# Side-chain swaps in a minibinder against a bacterial peptidase domain

The site on this bacterial peptidase S24/S26A/S26B/S26C domain-containing protein posed a problem of mixed chemistry. Its loops and strands presented two aromatic rings among charged and polar groups, so a binder had to cover nonpolar surface without leaving the neighbouring groups short of hydrogen-bond partners.

Target sequence: MLDSALYRGQHLFALRVQGNSMRGAGILDGDLAICTPRQYAQNGEIVVALIHGEEATVKRFFSHSDHVELRPENPDYAVMRYGFDEVLVQGRVVGIQRVMETG

Starting minibinder, 92 residues: SKFAKKLVETVAQLAKTAQKIHKEKDIDISKEDLDAALDLMQKFAKEFASTKSKKVQKTFAKLISNLAAKLKEVFEGQDELNEPLNFLISLS

Folding the sequences together gives this model.
């Protein structure tokens, strides 16, 4: 259960992280990403974005004059470029919950 | 077109007025988040104005409307913004 004082009373949602593209930011496969809903982001923020109305992804967001870049935090993954009409920012990642295995 | 020019001008004036109000009053959004939202809205308006595709224009109108709805919630009670925000919300 998330502490609302820690997240300043914001409505939150959660997504299960799949894959390793954000490993350099400390976000691992199987993590629960805790997000605040919004349709915009500052450059460099980690967001949940919906691509082509179909695929959700967690990446760093960068808005340029005529396109968006979604940047991984893992050198094994490519920076992805999209038109503004191809990406819907759904939220900003504000926290991570992780189950630690014993042993 | 005349409508596209009105849209770009409305968003630009909205940004100016919202930033002024944010400086003068206690609005529940950081300056950095407000600037990011307004910048994205201006980019959407530019894309709307740069295309003749009605399908693409409809997409950007919806994106602008979504941001405008969020800003109306954030700026609740700031009557100076009602007319431009209602116009932008009505785009979708």
């Amino acid at each position: 259960m998330l502490d609302s004082a820690l997240y300043r009373g914001q409505h939150l949602f959660a997504l299960r992280v799949q894959g390793n593209s954000m490993r350099g930011a400390g976000i691992l496969d199987g993590d629960l990403a805790i997000c605040t809903p919004r349709q915009y982001a500052q450059n460099g923020e980690i967001v949940v974005a919906l691509i082509h109305g179909e695929e959700a992804t967690v990446k760093r967001f960068f808005s340029h004059s005529d396109h968006v870049e979604l940047r991984p935090e893992n050198p094994d993954y490519a920076v992805m470029r999209y038109g503004f009409d191809e990406v819907l920012v759904q939220g900003r990642v504000v926290g991570i919950q992780r189950v630690m295995e014993t042993g | 077109s005349k409508f596209a020019k009105k849209l770009v001008e409305t968003v630009a004036q909205l940004a100016k007025t919202a930033q002024k109000i944010h400086k003068e009053k206690d609005i529940d959004i950081s300056k950095e988040d407000l600037d990011a939202a307004l910048d994205l809205m201006q980019k959407f308006a530019k894309e709307f104005a740069s295309t003749k595709s009605k399908k693409v224009q409809k997409t950007f109108a919806k994106l602008i409307s979504n941001l405008a709805a969020k800003l109306k919630e954030v700026f609740e009670g700031q009557d100076e913004l009602n007319e431009p925000l209602n116009f932008l919300i009505s785009l979708s």

The binder met the site with its second and third helices, and its Leu40 lay against both target rings, Tyr40 and Phe84. Each candidate was compared with the reference, meaning the best design up to that point. Every structure and every change in binding described here was computed, and none was measured.

## E47Y

The swap E47Y, in helix 2, gave a large predicted gain. Binder Glu47 had rested against target Phe84. The tyrosine kept that contact, reached target Asp66 and hydrogen-bonded to the backbone of target Ser65. Elsewhere, binder Val56 met target Asp85, while binder Lys43 stopped packing against target His64. A neutral ring plausibly suited this aromatic and acidic neighbourhood better than a carboxylate. The candidate became the reference.

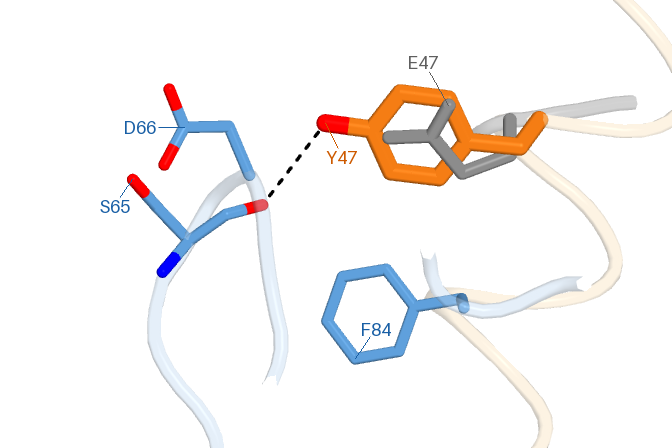
E47Y is shown with the old side chain in gray, the new one in orange, and target Ser65, Asp66 and Phe84 in blue. Throughout, dashed lines are the polar contacts of just the one model drawn; only those that persist from model to model count as bonds in the text.

## E32L+L67M

A large predicted loss followed E32L+L67M, and neither swap was kept. In the reference, Glu32 in helix 2 only grazed target Gln42, whereas Leu67 in helix 3 lay against target Gln39 and Tyr40. The candidate could not be placed reliably on the target, so neither swap could be singled out.

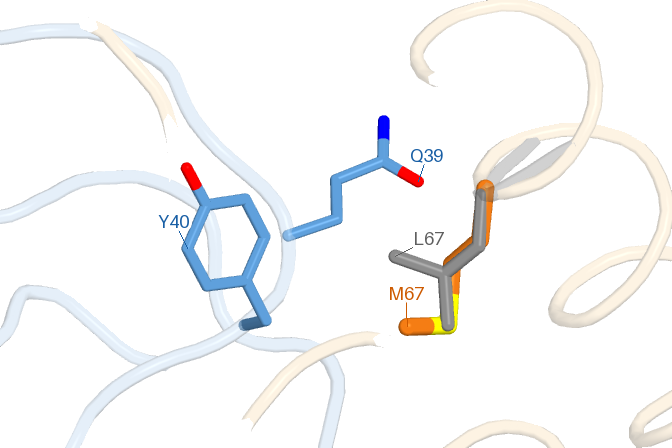
L67M is superimposed on the earlier design's pose, beside target Gln39 and Tyr40.

## A36Q+E73M

Combining A36Q with E73M brought a large predicted loss, leaving the reference in place. Binder Ala36 in helix 2 had sat against target Gln42, while Glu73 in helix 3 had no consistent partner. No dependable complex emerged. Crowding by the longer glutamine was a possible cause, although its effect was not isolated.

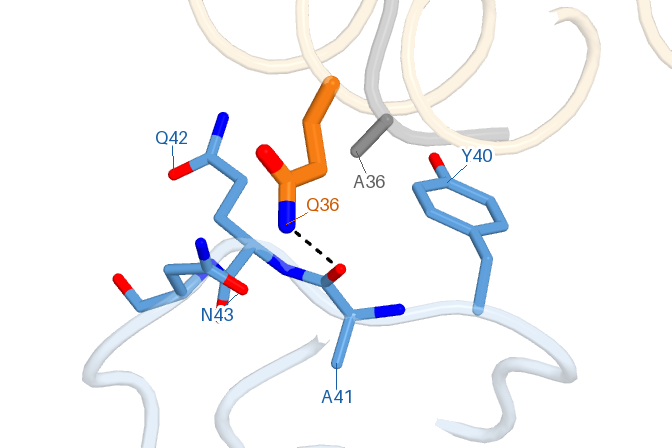
A36Q is shown with target Tyr40, Ala41, Gln42 and Asn43.

## F44R+L63Y

F44R+L63Y produced a predicted gain and was carried forward. In helix 2, the packing of Phe44 against target Phe84 gave way to hydrogen bonds from Arg44 to the backbone of target Phe84 and Val87. In helix 3, Leu63 had only skimmed target Phe84 and Leu88, but Tyr63 settled against target Asp85 and Leu88.

Arginine is a good donor to backbone carbonyls, and tyrosine reaches farther than leucine, so either swap could have contributed. The gain came even though binder Tyr47 lost its hydrogen bond to target Ser65 and binder Leu67 eased away from target Gln39.

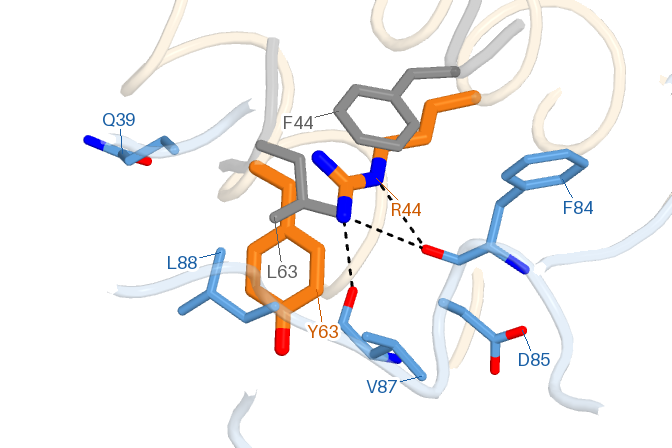
F44R+L63Y is shown with target Gln39, Phe84, Asp85, Val87 and Leu88.

## A37N+F60H

With A37N+F60H the result was a large predicted loss, and the pair was dropped. Ala37 in helix 2 had contacted target Tyr40, and Phe60 in helix 3 had covered target Phe84 and Asp85. Both swaps put polar groups where nonpolar ones had met a target ring, perhaps raising the cost of burial, but the modelled arrangement was too uncertain to show this.

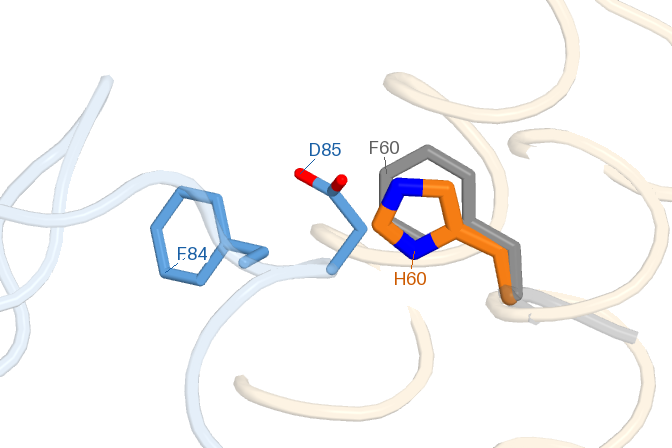
F60H is overlaid on the earlier design's pose, next to target Phe84 and Asp85.

## L67Q

On its own, L67Q caused a large predicted loss and was not retained. Binder Leu67 by then touched target Gln39 and Tyr40 only lightly, and the glutamine added a hydrogen bond to that Gln39. Other contacts shifted: binder Ala36 met target Tyr40, binder Tyr47 exchanged target Asp66 for Asp85, and binder Thr59 and Tyr63 both lost their packing against that Asp85. The new bond apparently did not compensate for a less well seated helix 3.

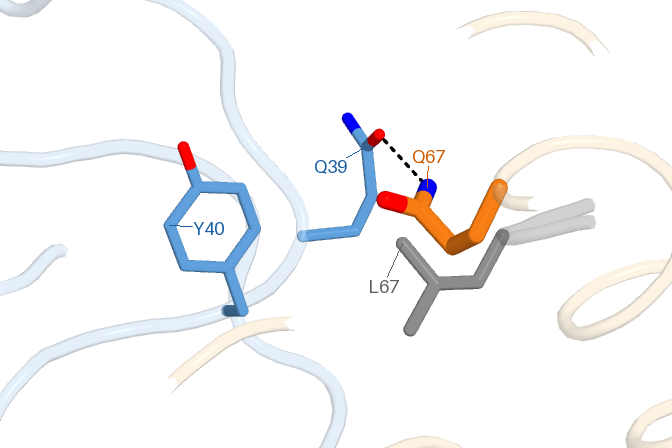
L67Q is shown with target Gln39 and Tyr40.

## D33E

The swap D33E led to a large predicted loss, so the reference stood. Asp33 in helix 2 had formed a salt bridge with target Arg38, packed against target Tyr40 and hydrogen-bonded to target Gln42. Glutamate preserved the first two contacts and escaped the nearby like charge of target Glu45, but lost the hydrogen bond. This suggested that side-chain length mattered even when charge was conserved.

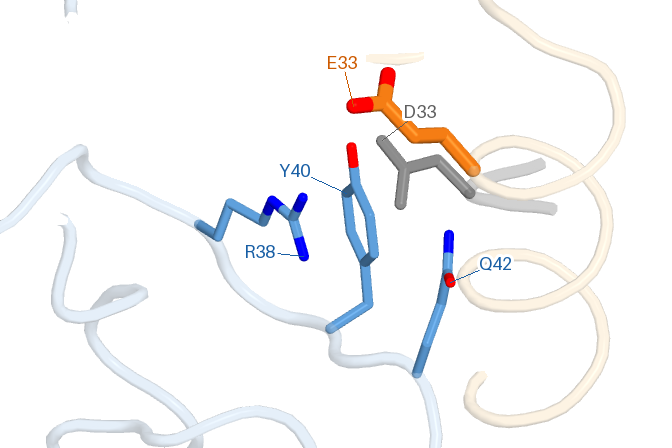
D33E is shown with target Arg38, Tyr40 and Gln42.

## Y63H

Y63H registered a predicted loss and was set aside. Binder Tyr63 had spanned target Asp85 and Leu88, whereas histidine retained only the leucine contact. The smaller ring probably covered too little of this patch, consistent with the marginal contacts of the original binder Leu63.

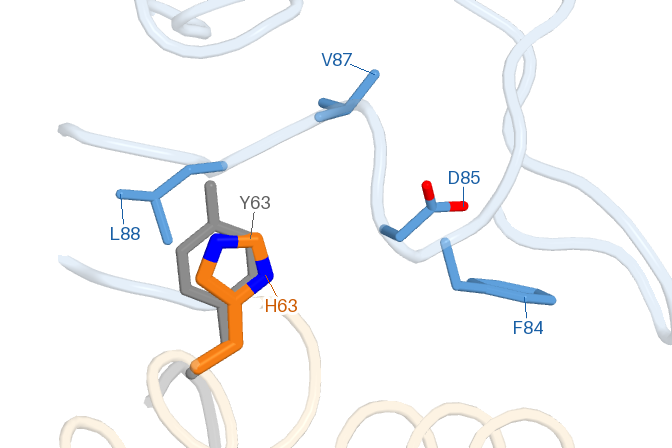
Y63H is shown with target Phe84, Asp85, Val87 and Leu88.

## A36Y

The predicted loss for A36Y was large, and alanine was kept. The methyl group of binder Ala36 had fitted against target Gln42, but with tyrosine no trustworthy binding geometry was obtained. Together with the earlier candidate containing A36Q, this pointed to limited room at that position.

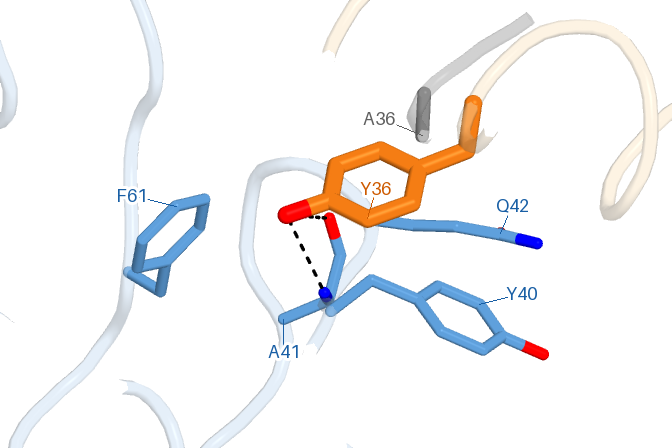
A36Y is shown with target Tyr40, Ala41, Gln42 and Phe61.

## K43T

K43T incurred a large predicted loss and was discarded. Lys43 in helix 2 had hydrogen-bonded to target Ser63 and the backbone of target His64 while lying against target Phe84. The candidate's placement was unresolved, but threonine was presumably too short to span those partners.

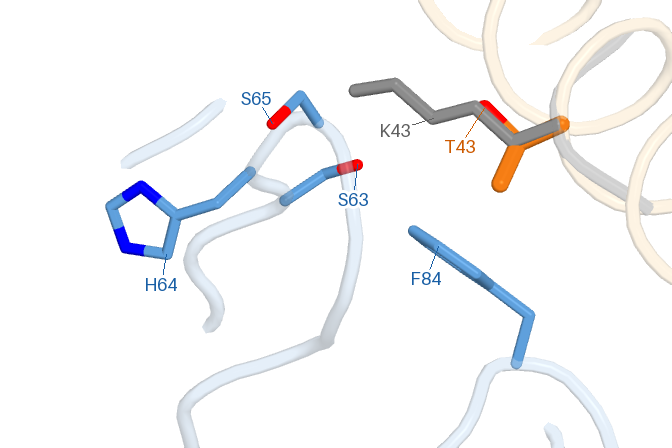
K43T is laid onto the earlier design's pose, with target Ser63, His64, Ser65 and Phe84.

## K43R+R44E

For K43R+R44E, a large predicted loss left the reference unchanged. Binder Lys43 and Arg44 had both donated hydrogen bonds to the target backbone. Glutamate cannot ordinarily do so, and arginine presents its donors differently from lysine. Either swap might have been responsible, and there was no reliable complex to inspect.

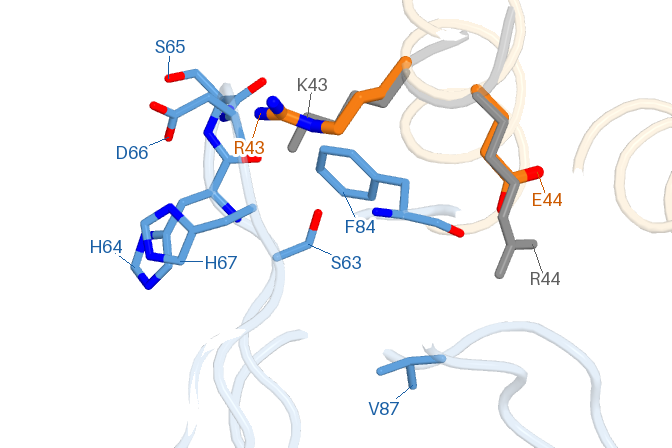
K43R+R44E is superimposed on the earlier design's pose, near target residues including Ser63, His64, Phe84 and Val87.

## D33F

The D33F candidate showed a large predicted loss and went no further. Its position on the target was uncertain, but phenylalanine could supply neither the salt bridge to target Arg38 nor the hydrogen bond to target Gln42. As with D33E, the result implied a preference for a short carboxylate.

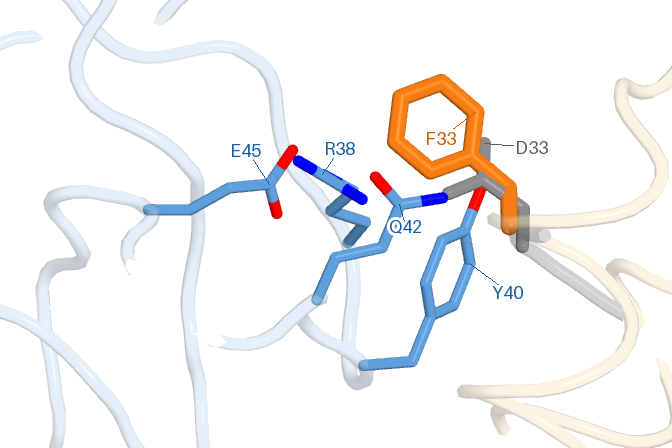
D33F is shown with target Arg38, Tyr40, Gln42 and Glu45.

## F60L

F60L yielded a predicted gain and became the reference. Leu60 in helix 3 contacted target Phe84 and Asp85, just as phenylalanine had. Nearby, binder Arg44 gained packing against target Phe84, and binder Tyr47 left target Asp66 and Phe84 for Asp85. A smaller, still nonpolar side chain may have let its neighbours settle, although its own contacts did not explain the gain.

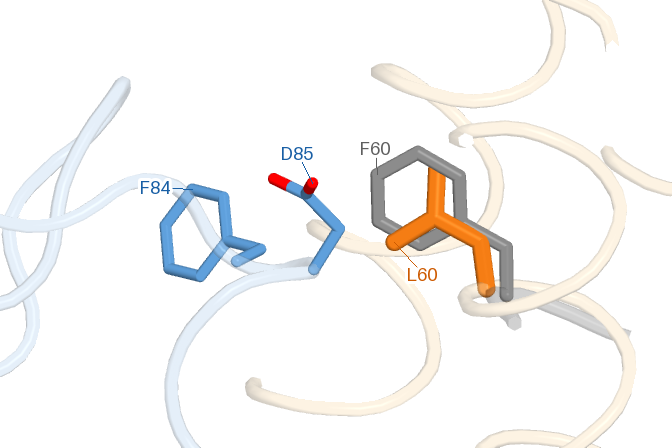
F60L is shown with target Phe84 and Asp85.

## E32H

Predicted binding was essentially unchanged by E32H, which was not adopted. Histidine, like binder Glu32 before it, merely brushed target Gln42, as would be expected at the edge of an interface.

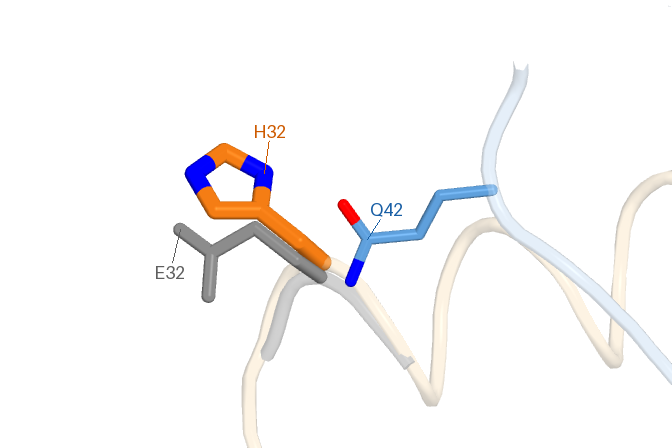
E32H is shown with target Gln42.

## D33I+K43H

Pairing D33I with K43H resulted in a large predicted loss, and the reference was retained. The swaps removed the binder's carboxylate partner for target Arg38 and shortened the side chain that had reached target Ser63 and His64. No credible bound arrangement was found. Both positions had been sensitive to single swaps, so both may have contributed.

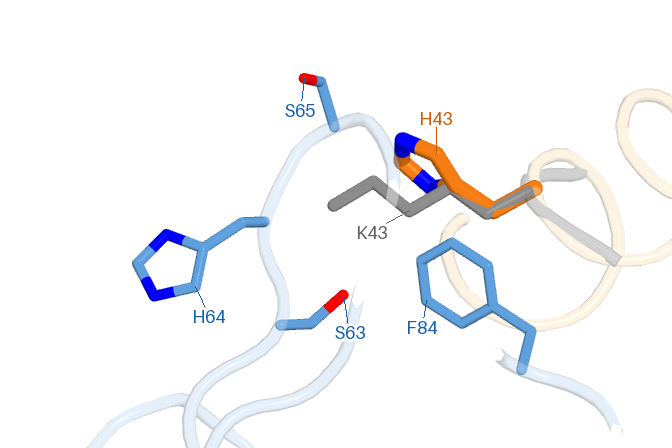
K43H is overlaid on the earlier design's pose, beside target Ser63, His64, Ser65 and Phe84.

## I29M+R44I

I29M+R44I made no appreciable predicted difference, and the reference stayed. In a binder loop, Met29 packed against target Tyr40, which Ile29 had scarcely reached. Binder Ile44 kept contact with target Phe84 but gave up the arginine's backbone hydrogen bonds. Meanwhile, binder Lys43 switched its backbone bond from target His64 to Ser63, binder Tyr47 moved from target Asp85 to Phe84, and binder Tyr63 bonded to the backbone of target Gln39. The new contacts may have offset those lost.

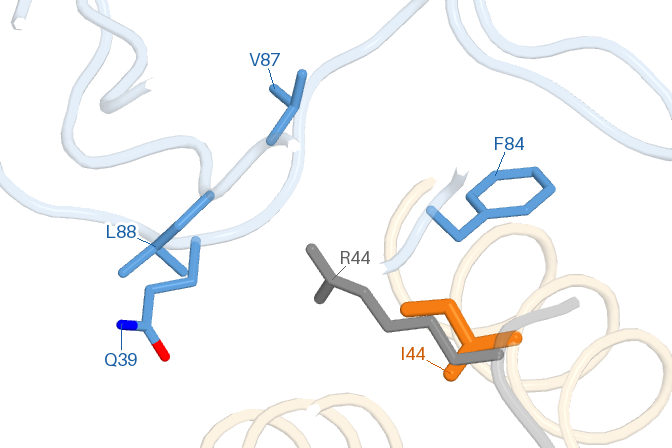
R44I is shown with target Gln39, Phe84, Val87 and Leu88.

## F44R+E47Y+F60L+L63Y and the preferences of the site

The best design carried F44R+E47Y+F60L+L63Y. It showed a large predicted gain over the start, with a confidently modelled interface.

Final sequence: SKFAKKLVETVAQLAKTAQKIHKEKDIDISKEDLDAALDLMQKRAKYFASTKSKKVQKTLAKYISNLAAKLKEVFEGQDELNEPLNFLISLS

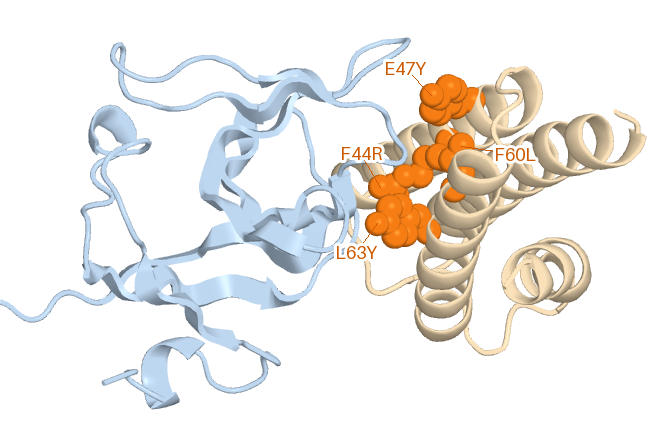
The whole final complex is shown with the target in pale blue, the binder in pale orange, and the side chains that differ from the start as orange spheres.

The predictions favored a nonpolar centre flanked by well-placed polar groups. On helix 2, this meant the short, acidic Asp33 facing target Arg38 and Gln42, and the long donor Lys43 reaching target Ser63 and His64. Between them lay the small binder residues Ala36 and Ala37, the latter varied only in a pair, and Leu40, which touched both target rings and was never varied. Tyrosine was preferred to glutamate at binder position 47. Binder Arg44 engaged the target backbone, although isoleucine was tolerated there alongside I29M.

On helix 3, the predictions favored Leu60 against target Phe84 and Asp85, a tyrosine at position 63 reaching target Leu88, and leucine over glutamine at position 67. They argued against bulk at binder position 36, a longer or nonpolar residue at 33, a short one at 43 and, less certainly, polar replacements at 37 and 60 or an acid at 44.